Researcher: The target is heme exporter protein A from Armatimonas: METIRLELTGIEKRYGMRRVLRDFALVAEGGEVVAITGANGSGKSTVVKLVAGLLRASKGKIALTVGTVDESEPERRRQLCGYVSPDLTLYPELTARENLRFFCDVRGASPEGIAATLEWVGLGGREDDPIGQYSSGLRQRVKLALAALFEPPILLLDEAGLALDEKGVAVVESLVAQQKTRGGLTLIATNDSREAALAQRVIAL

The starting design is a 71-residue minibinder: SKLKEMKEIFKEYKEGKISEKELLEKIKKLAEEIYKKSKPRIYKFLEEIAKDVKAVEKLLDSLQFNFQLKN

A model of the two together, with the target as the first chain:
């Protein structure tokens, strides 16, 4: 994988009168796992969305370099980030296999590996059931499969272990370990101490 | 890609260059071209979405390719 460097400098974010982030800074490189912790409403998801190119900062700069290429534009960051969150929409009318296939077609990505990835996240034998029949934990595993399938340079996990049993948490751990091994960057927004323990660094908001 | 075409069709609608009826027909035709023979369940899903402009917008917003920067 190309070298990855992410720099947030002097980041401020306001929602009307409420200032959620104040002079926030982060420097992270490929191969790192960084946890962002804090109470609900402290800005954890805001940091993740800013990095993902889904949210504009009120002040400050977000710089991303992949290899020698400046990829700092929000549109570019959106393409280089895999994002797992409660906000990610899956389609309950479609099966797990069909959801992954549809997202592959949307991104222009290969559907190769869908079956292996669904097996890997523990959905073997259930791939062809509409996900409207799934528990929230099983739907979360489909989101993890989608993130794993695309192998993004930057992996952004926002409450990824929420609603998961111990087997599901083990999948999150494996995803983070795999991302680290291949030289990718991981940011984990979480209040769960077990998820925070996956990180080399913890940033409390 | 075919889904880049879907985004362009919706942009034309937002710019007033095509009507709501034209938008929905173009989205349905594109889904038919891609999926009707190969993945009929995905086609049926998209055919239902192509009945309503708000459903089309929600689909595009939910796809990572079409997320917009927000203030």
């Amino acid at each position: 994988m190309e070298t990855i460097r992410l720099e947030l400098t002097g980041i401020e974010k306001r929602y009307g009168m409420r200032r959620v982030l104040r002079d926030f800074a982060l420097v992270a490189e490929g191969g790192e796992v960084v946890a962002i912790t804090g109470a609900n409403g402290s800005g954890k998801s805001t940091v993740v969305k800013l990095v993902a190119g889904l949210l504009r900062a009120s002040k400050g700069k977000i710089a991303l370099t992949v290899g020698t290429v400046d990829e700092s534009e929000p549109e570019r960051r959106r393409q280089l980030c895999g994002y797992v969150s409660p906000d990610l929409t899956l389609y309950p009318e479609l099966t797990a296999r069909e959801n992954l296939r549809f997202f592959c077609d949307v991104r222009g990505a290969s559907p190769e590996g869908i079956a292996a990835t669904l097996e890997w996240v523990g959905l073997g034998g259930r791939e062809d059931d509409p996900i409207g029949q799934y528990s929230s934990g099983l739907r979360q595993r489909v989101k993890l499969a989608l993130a794993a399938l695309f192998e993004p340079p930057i992996l952004l996990l926002d409450e990824a272990g929420l609603a998961l049993d111990e087997k599901g948490v083990a999948v999150v751990e494996s995803l983070v370990a795999q991302q680290k091994t291949r030289g990718g960057l991981t940011l984990i927004a979480t209040n769960d101490s077990r998820e925070a323990a996956l990180a080399q660094r913890v940033i409390a908001l | 890609s075919k889904l880049k075409e879907m985004k362009e069709i919706f942009k034309e609608y937002k710019e007033g260059k095509i009507s709501e009826k034209e938008l929905l027909e173009k989205i349905k035709k594109l889904a038919e071209e891609i999926y009707k023979k190969s993945k009929p369940r995905i086609y049926k899903f998209l055919e239902e979405i192509a009945k309503d402009v708000k459903a089309v917008e929600k689909l595009l917003d939910s796809l990572q390719f079409n997320f917009q920067l927000k203030n």

How does it sit?

Modeller: All structures and binding effects here are computed predictions, with no experimental measurement behind them. The binder's Leu3, Tyr35, Phe45, Leu46, Leu59 and Leu63 cover a largely hydrophobic target patch that includes Tyr91, Leu94, Phe102, Phe103 and Val106. At one edge, binder Arg41 pairs with target Glu98. At another, the binder's tail runs along target residues Leu54 to Arg56.

Researcher: Take that as the baseline. How does the mutation R41E affect the bound state?

Modeller: It is predicted to be greatly destabilised. Arg41, in the binder's third helix, forms a salt bridge with target Glu98 and a hydrogen bond to the backbone of target Glu93. Glutamate puts a negative charge beside those acidic residues, which probably repels them. The variant has no reliable pose.

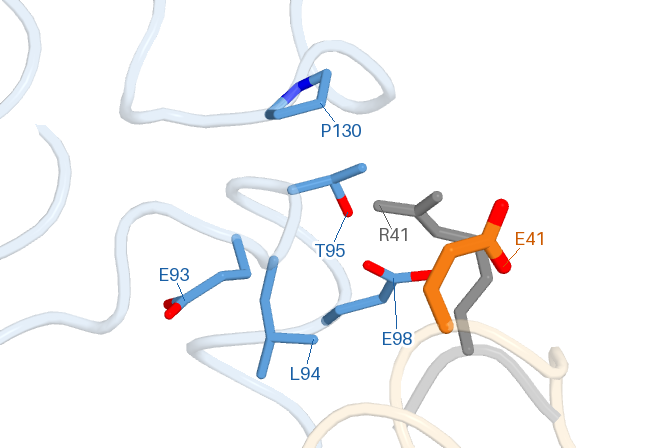
R41E laid onto the earlier pose, with the old side chain gray, the new one orange, and target residues including Glu93 and Glu98 blue. These views use one predicted model apiece and draw its polar contacts as dashes; the text follows the consensus of the predictions, so the two can differ.

Researcher: Does L69W do anything to binding at all?

Modeller: Not really, it is predicted to be neutral. Leu69 in the binder's tail rests against target Leu55, Arg56 and Pro74. Tryptophan finds no lasting contact, and binder Lys70 and Asn71 lose their hydrogen bonds to target Arg56. That suggests these tail contacts contribute little. The baseline keeps leucine.

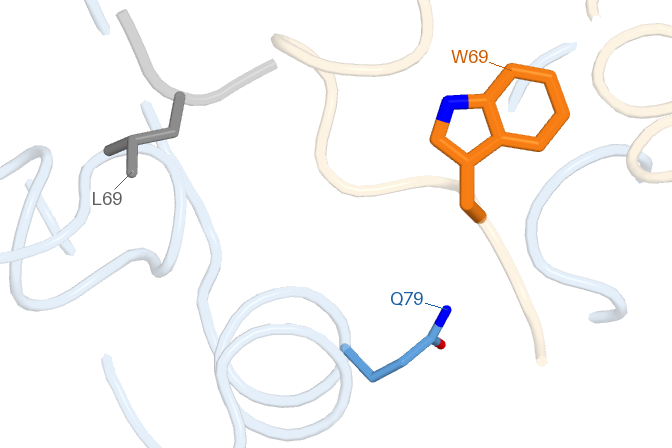
L69W with target Gln79, the old binder laid onto the new pose.

Researcher: Would a variant with S62L and K70D outcompete the baseline for the target?

Modeller: No, it would be expected to lose badly. Binder Ser62, in a loop, touches target Thr89 and hydrogen-bonds to Tyr91, while binder Lys70 pairs its backbone with target Leu54 and Arg56. Leucine removes a hydroxyl and aspartate reverses a charge, but with no dependable pose the blame cannot be divided.

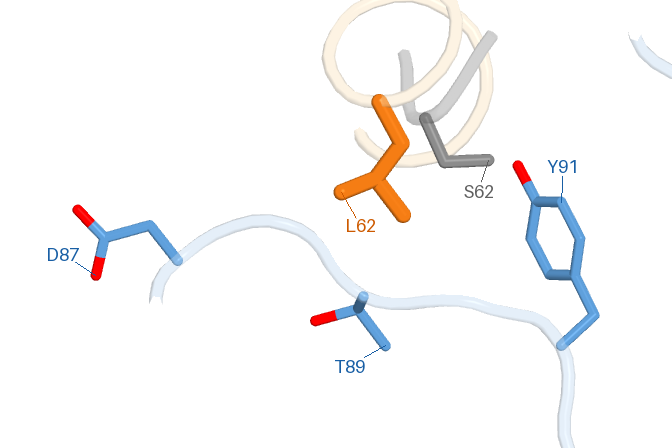
S62L beside target Asp87, Thr89 and Tyr91.

Researcher: Does R41K give better affinity than the baseline has?

Modeller: No, predicted affinity is far poorer, and the binder cannot be placed with confidence. Lysine keeps the positive charge, so charge alone seems insufficient. Arginine's longer reach and branched guanidinium group may be what lets it engage the target's Glu98 side chain and Glu93 backbone together.

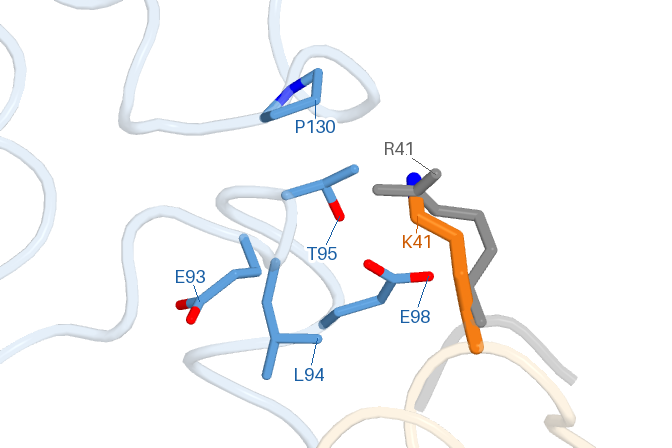
R41K near target Glu93, Leu94 and Glu98.

Researcher: How would you characterise the impact of Y35H on the bound state?

Modeller: The modelled complex is strongly destabilised. Tyr35, in the binder's second helix, lies against target Phe102 and Asp105 and hydrogen-bonds to the latter. Histidine is shorter and more polar, so it probably cannot do both jobs. No convincing pose emerges.

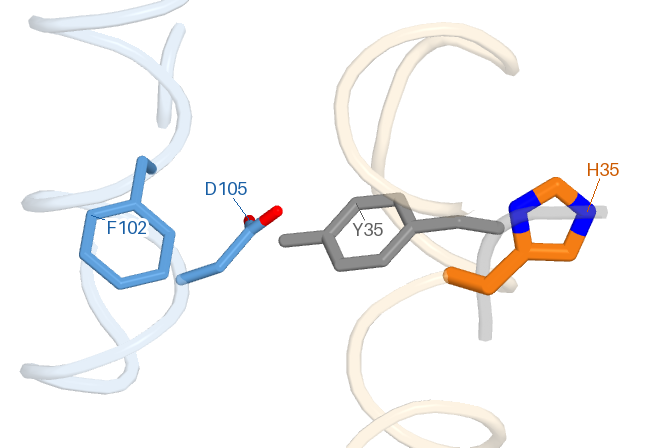
Y35H beside target Phe102 and Asp105.

Researcher: Does combining R41K with L69V do anything to binding?

Modeller: Yes, it is predicted to weaken it severely, leaving the pose uncertain. Valine shortens the side chain that meets target Leu55, Arg56 and Pro74. However, R41K is already very damaging alone, so this step says little about valine except that it offers no rescue.

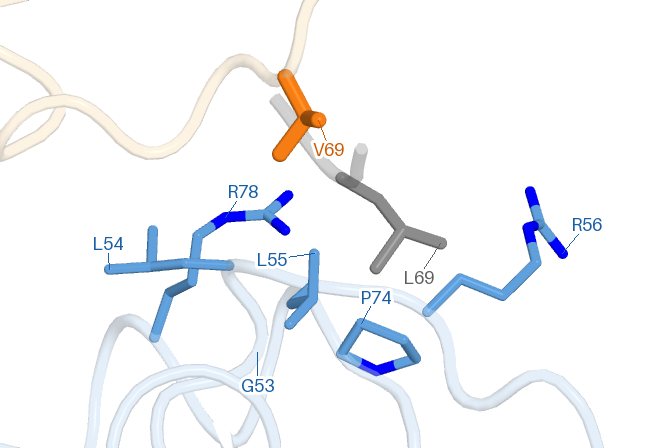
L69V laid onto the earlier pose, near target Leu55, Arg56 and Pro74.

Researcher: Would the L3F variant outcompete the baseline?

Modeller: Yes, the prediction is that it would. Leu3, in the binder's first helix, contacts only target Val106. Phenylalanine keeps that contact and also reaches Phe102 and Asp105, so the larger ring probably covers more of the hydrophobic patch. L3F joins the baseline.

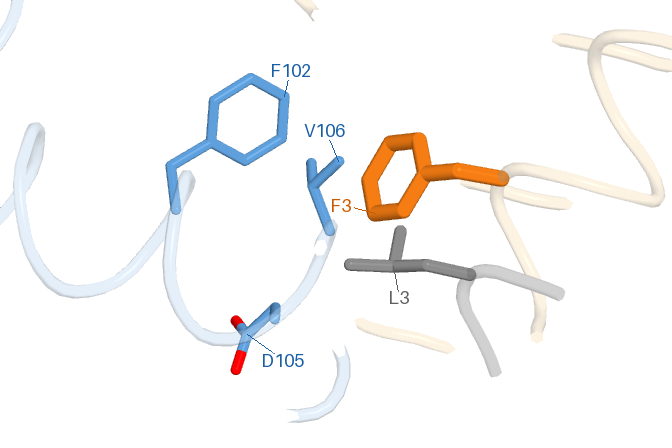
L3F with target Phe102, Asp105 and Val106.

Researcher: Do R41A and S62V together give better affinity than this new baseline?

Modeller: No, computed affinity is much poorer, with no trustworthy pose. Alanine cannot make the salt bridge to target Glu98, and valine has no hydroxyl for target Tyr91. Either loss could matter, and this step does not separate them.

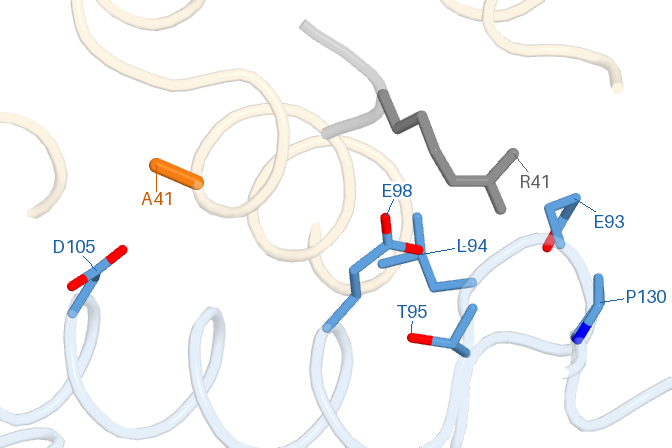
R41A laid onto the earlier pose, near target Glu93 and Glu98.

Researcher: What does S62Q do to the bound state?

Modeller: It is predicted to destabilise it. Like serine, glutamine touches target Thr89 and hydrogen-bonds to Tyr91, so the contacts do not explain the decline. A longer, more flexible side chain may simply cost more to hold in place.

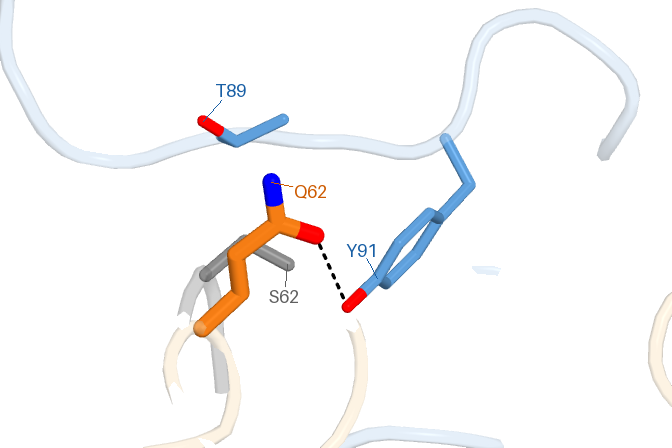
S62Q beside target Thr89 and Tyr91.

Researcher: Does R41M with F45W change binding at all?

Modeller: Yes, it weakens predicted binding. Phe45, in the binder's third helix, sits against target Tyr91, Glu93 and Leu94. Tryptophan keeps those, reaches Phe102 and adds a hydrogen bond to Glu93. Methionine, though, only grazes target Leu94 and Glu98. Losing arginine's polar bonds may outweigh the additions, although neither mutation is seen alone.

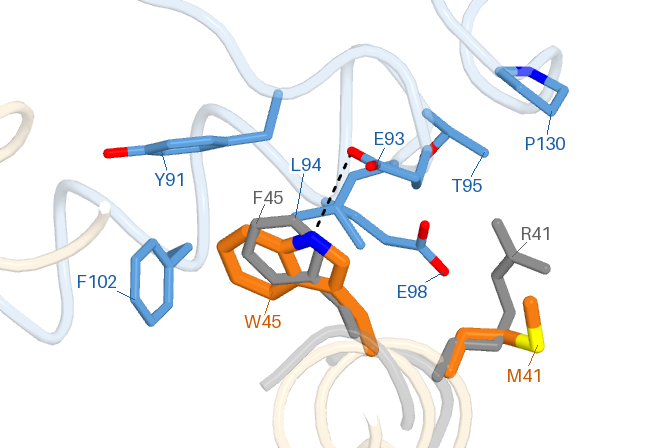
F45W and R41M among target Tyr91, Glu93, Glu98 and Phe102.

Researcher: Would a variant carrying F45R and Q64W outcompete the baseline?

Modeller: No, it is expected to lose by a wide margin. F45R places a charge where an aromatic ring meets target Tyr91 and Leu94. Q64W adds bulk in the binder's fifth helix, where glutamine just brushes target Leu54 and Arg78. The pose is unresolved, and either mutation could be responsible.

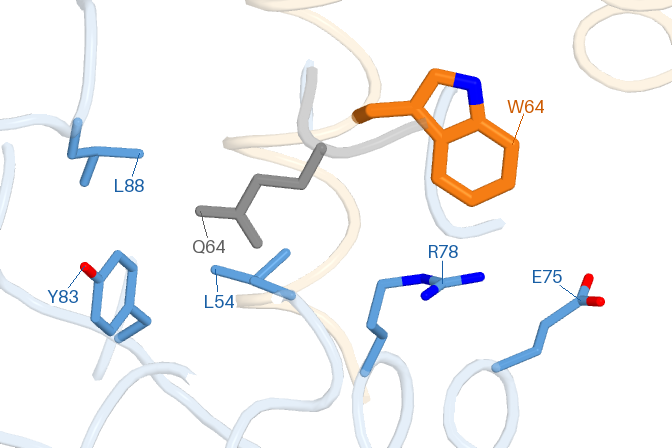
Q64W laid onto the earlier pose, near target Leu54, Arg78 and Tyr83.

Researcher: Does N71D improve affinity over the baseline?

Modeller: No, predicted affinity is about equal. In this baseline, the binder's terminal Asn71 makes only glancing contact with target Lys13, Leu55 and Arg56. Aspartate gains a salt bridge to Arg56, but an ion pair at a mobile chain end may be worth little. The mutation is not kept.

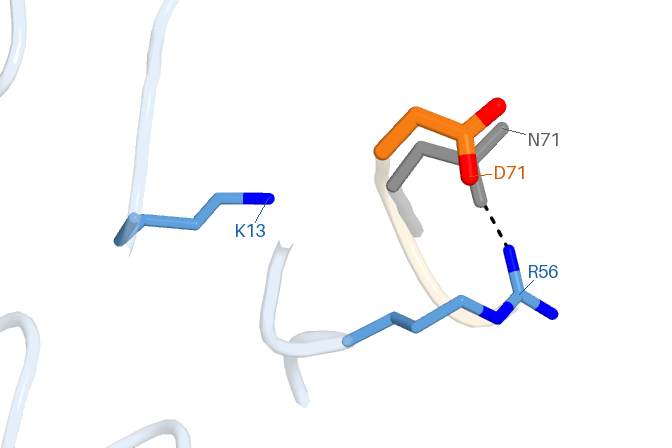
N71D with target Lys13 and Arg56.

Researcher: How do S62M and K70Q together affect the bound state?

Modeller: It is heavily destabilised in the prediction, with no clear placement. Methionine cannot reproduce serine's hydrogen bond to target Tyr91. Binder Lys70 bonds to target Arg56 through its backbone, which glutamine could in principle retain. That casts suspicion on S62M without isolating it.

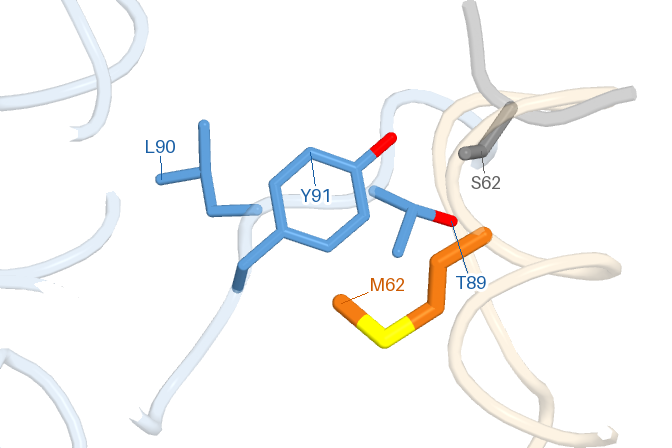
S62M laid onto the earlier pose, beside target Thr89, Leu90 and Tyr91.

Researcher: Does F45V do anything to binding?

Modeller: Yes, modelled binding weakens sharply. Valine still touches target Tyr91 and Leu94 but no longer reaches Glu93. New contacts, binder Ile42 with target Leu94 and binder Phe65 with target Arg107, do not compensate. The site seems to need a broad ring, beyond mere hydrophobicity.

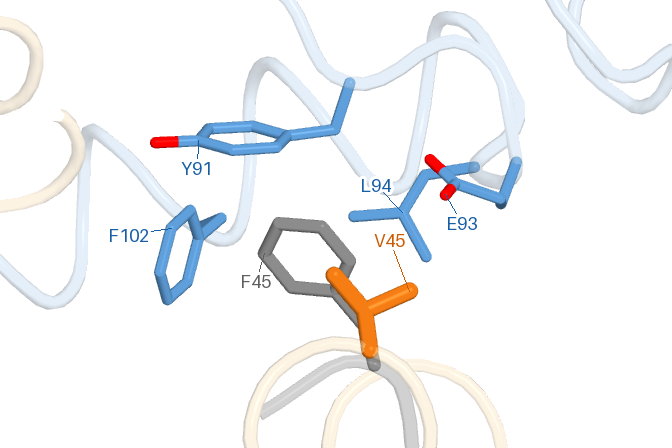
F45V with target Tyr91, Glu93, Leu94 and Phe102.

Researcher: Would a variant with L63P and Q68F outcompete the baseline?

Modeller: Yes, it is predicted to win by a large margin. Both mutations lie in the binder's fifth helix, and the pose shifts. Leu63 gives up its contacts with target Phe102, Phe103 and Val106, and proline only skims target Leu54 and Asp87. Binder Gln68 has no stable partner, whereas Phe68 nestles among target Phe103, Val106, Arg107, Leu146 and Phe150, with a backbone hydrogen bond to Arg107.

Binder Ser62 releases target Thr89 and Tyr91, while binder Gln64 now meets target Leu88 and Thr89 and hydrogen-bonds to the Thr89 backbone. Proline may reshape the helix so that the new ring can bury itself, but neither mutation can be credited alone. Both enter the baseline.

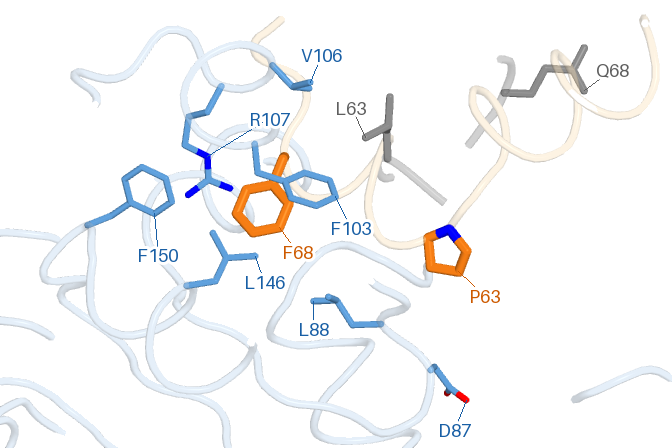
Q68F and L63P with target Asp87, Phe103, Arg107, Leu146 and Phe150, the old binder laid onto the new pose.

Researcher: Do I42W and F45R give better affinity than that baseline?

Modeller: No, predicted affinity is far poorer. Ile42, in the binder's third helix, rests on target Glu98, while tryptophan instead meets Leu94, Arg101 and Phe102. Binder Arg45 gains a salt bridge to target Glu93 but abandons Tyr91 and Leu94. Binder Tyr35 also loses its hold on target Phe102 and Asp105. The new interactions apparently cannot repay the disrupted packing.

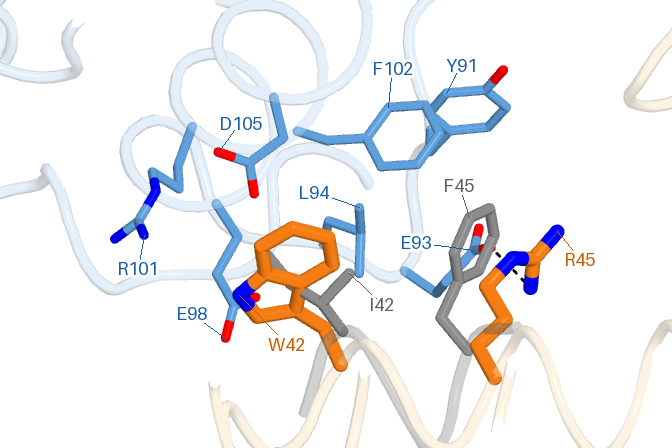
I42W and F45R among target Tyr91, Glu93, Leu94, Arg101 and Phe102.

Researcher: What is the impact of I42R on the bound state?

Modeller: It is computed to be greatly destabilised. The arginine leaves target Glu98 and lies against target Arg101, bringing like charges together. Binder Tyr35 again loses its contacts, and binder Tyr43 engages target Arg101, Phe102 and Asp105 without making up the loss. Repulsion and extra length may both contribute.

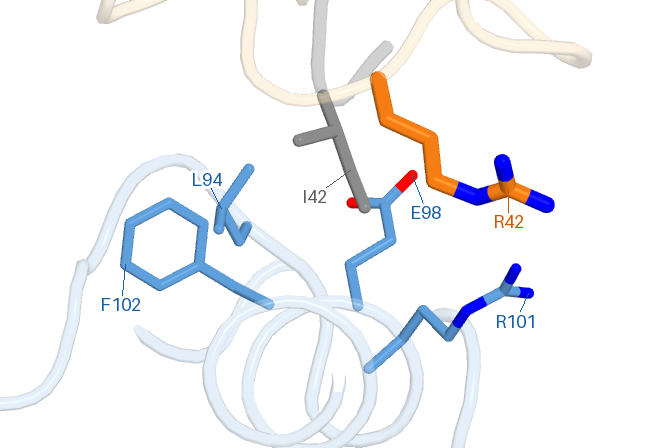
I42R near target Glu98, Arg101 and Phe102.

Researcher: Does F67Y make any difference to binding?

Modeller: Yes, it is predicted to weaken it. In the shifted pose, Phe67 of the binder's fifth helix fits against target Leu54, Arg78, Cys81 and Tyr83. Tyrosine keeps the other contacts but trades packing against Cys81 for a hydrogen bond to its backbone. Stripping water from the hydroxyl may cost more than that bond returns. Phenylalanine stays.

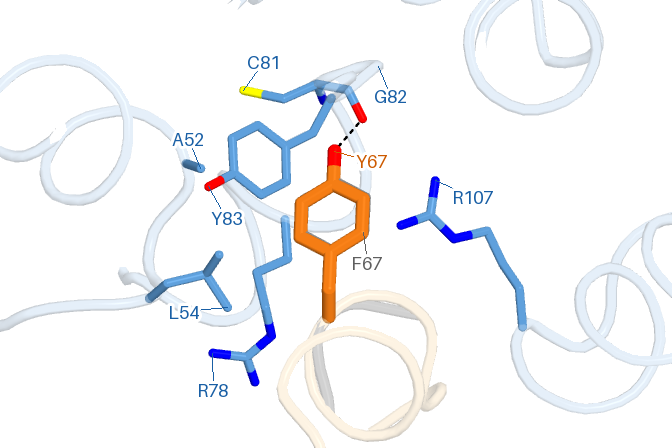
F67Y with target Leu54, Arg78, Cys81 and Tyr83.

Researcher: Which design is best overall?

Modeller: The one carrying L3F, L63P and Q68F, which has a confident pose and far better predicted binding than the start: SKFKEMKEIFKEYKEGKISEKELLEKIKKLAEEIYKKSKPRIYKFLEEIAKDVKAVEKLLDSPQFNFFLKN

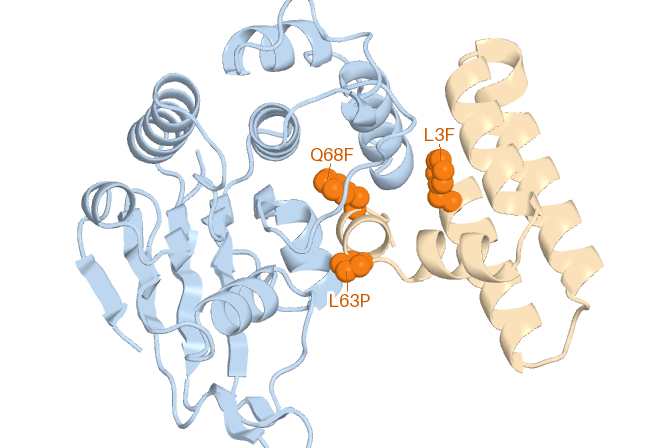
The whole final complex, with the target pale blue, the binder pale orange, and the side chains changed by L3F, L63P and Q68F as orange spheres.

Researcher: What does this target want from a binder?

Modeller: The predictions favour aromatic rings across its hydrophobic surface. Binder Phe3 and Tyr35 cover the area around target Phe102 and Asp105, and binder Phe45 covers target Tyr91 and Leu94. Binder Phe67 sits by target Cys81 and Tyr83, while binder Phe68, introduced together with Pro63, reaches target Phe103, Leu146 and Phe150. At the polar edge, they favour arginine at binder position 41, linking target Glu98 and the Glu93 backbone, with a compact isoleucine at 42.

They disfavour replacing binder Arg41, even with lysine, shrinking the side chains at 35 or 45, adding a hydroxyl at 67, or placing a positive charge at 42 beside target Arg101. Every variant replacing binder Ser62 also fares worse, though all of those precede the pose shift and only one changes it alone. Tryptophan at 69 and aspartate at 71, also judged in the earlier pose, bring no predicted gain. An extra hydrogen bond or salt bridge is no guarantee here, and both favoured steps bring a new phenylalanine onto the target's hydrophobic patch.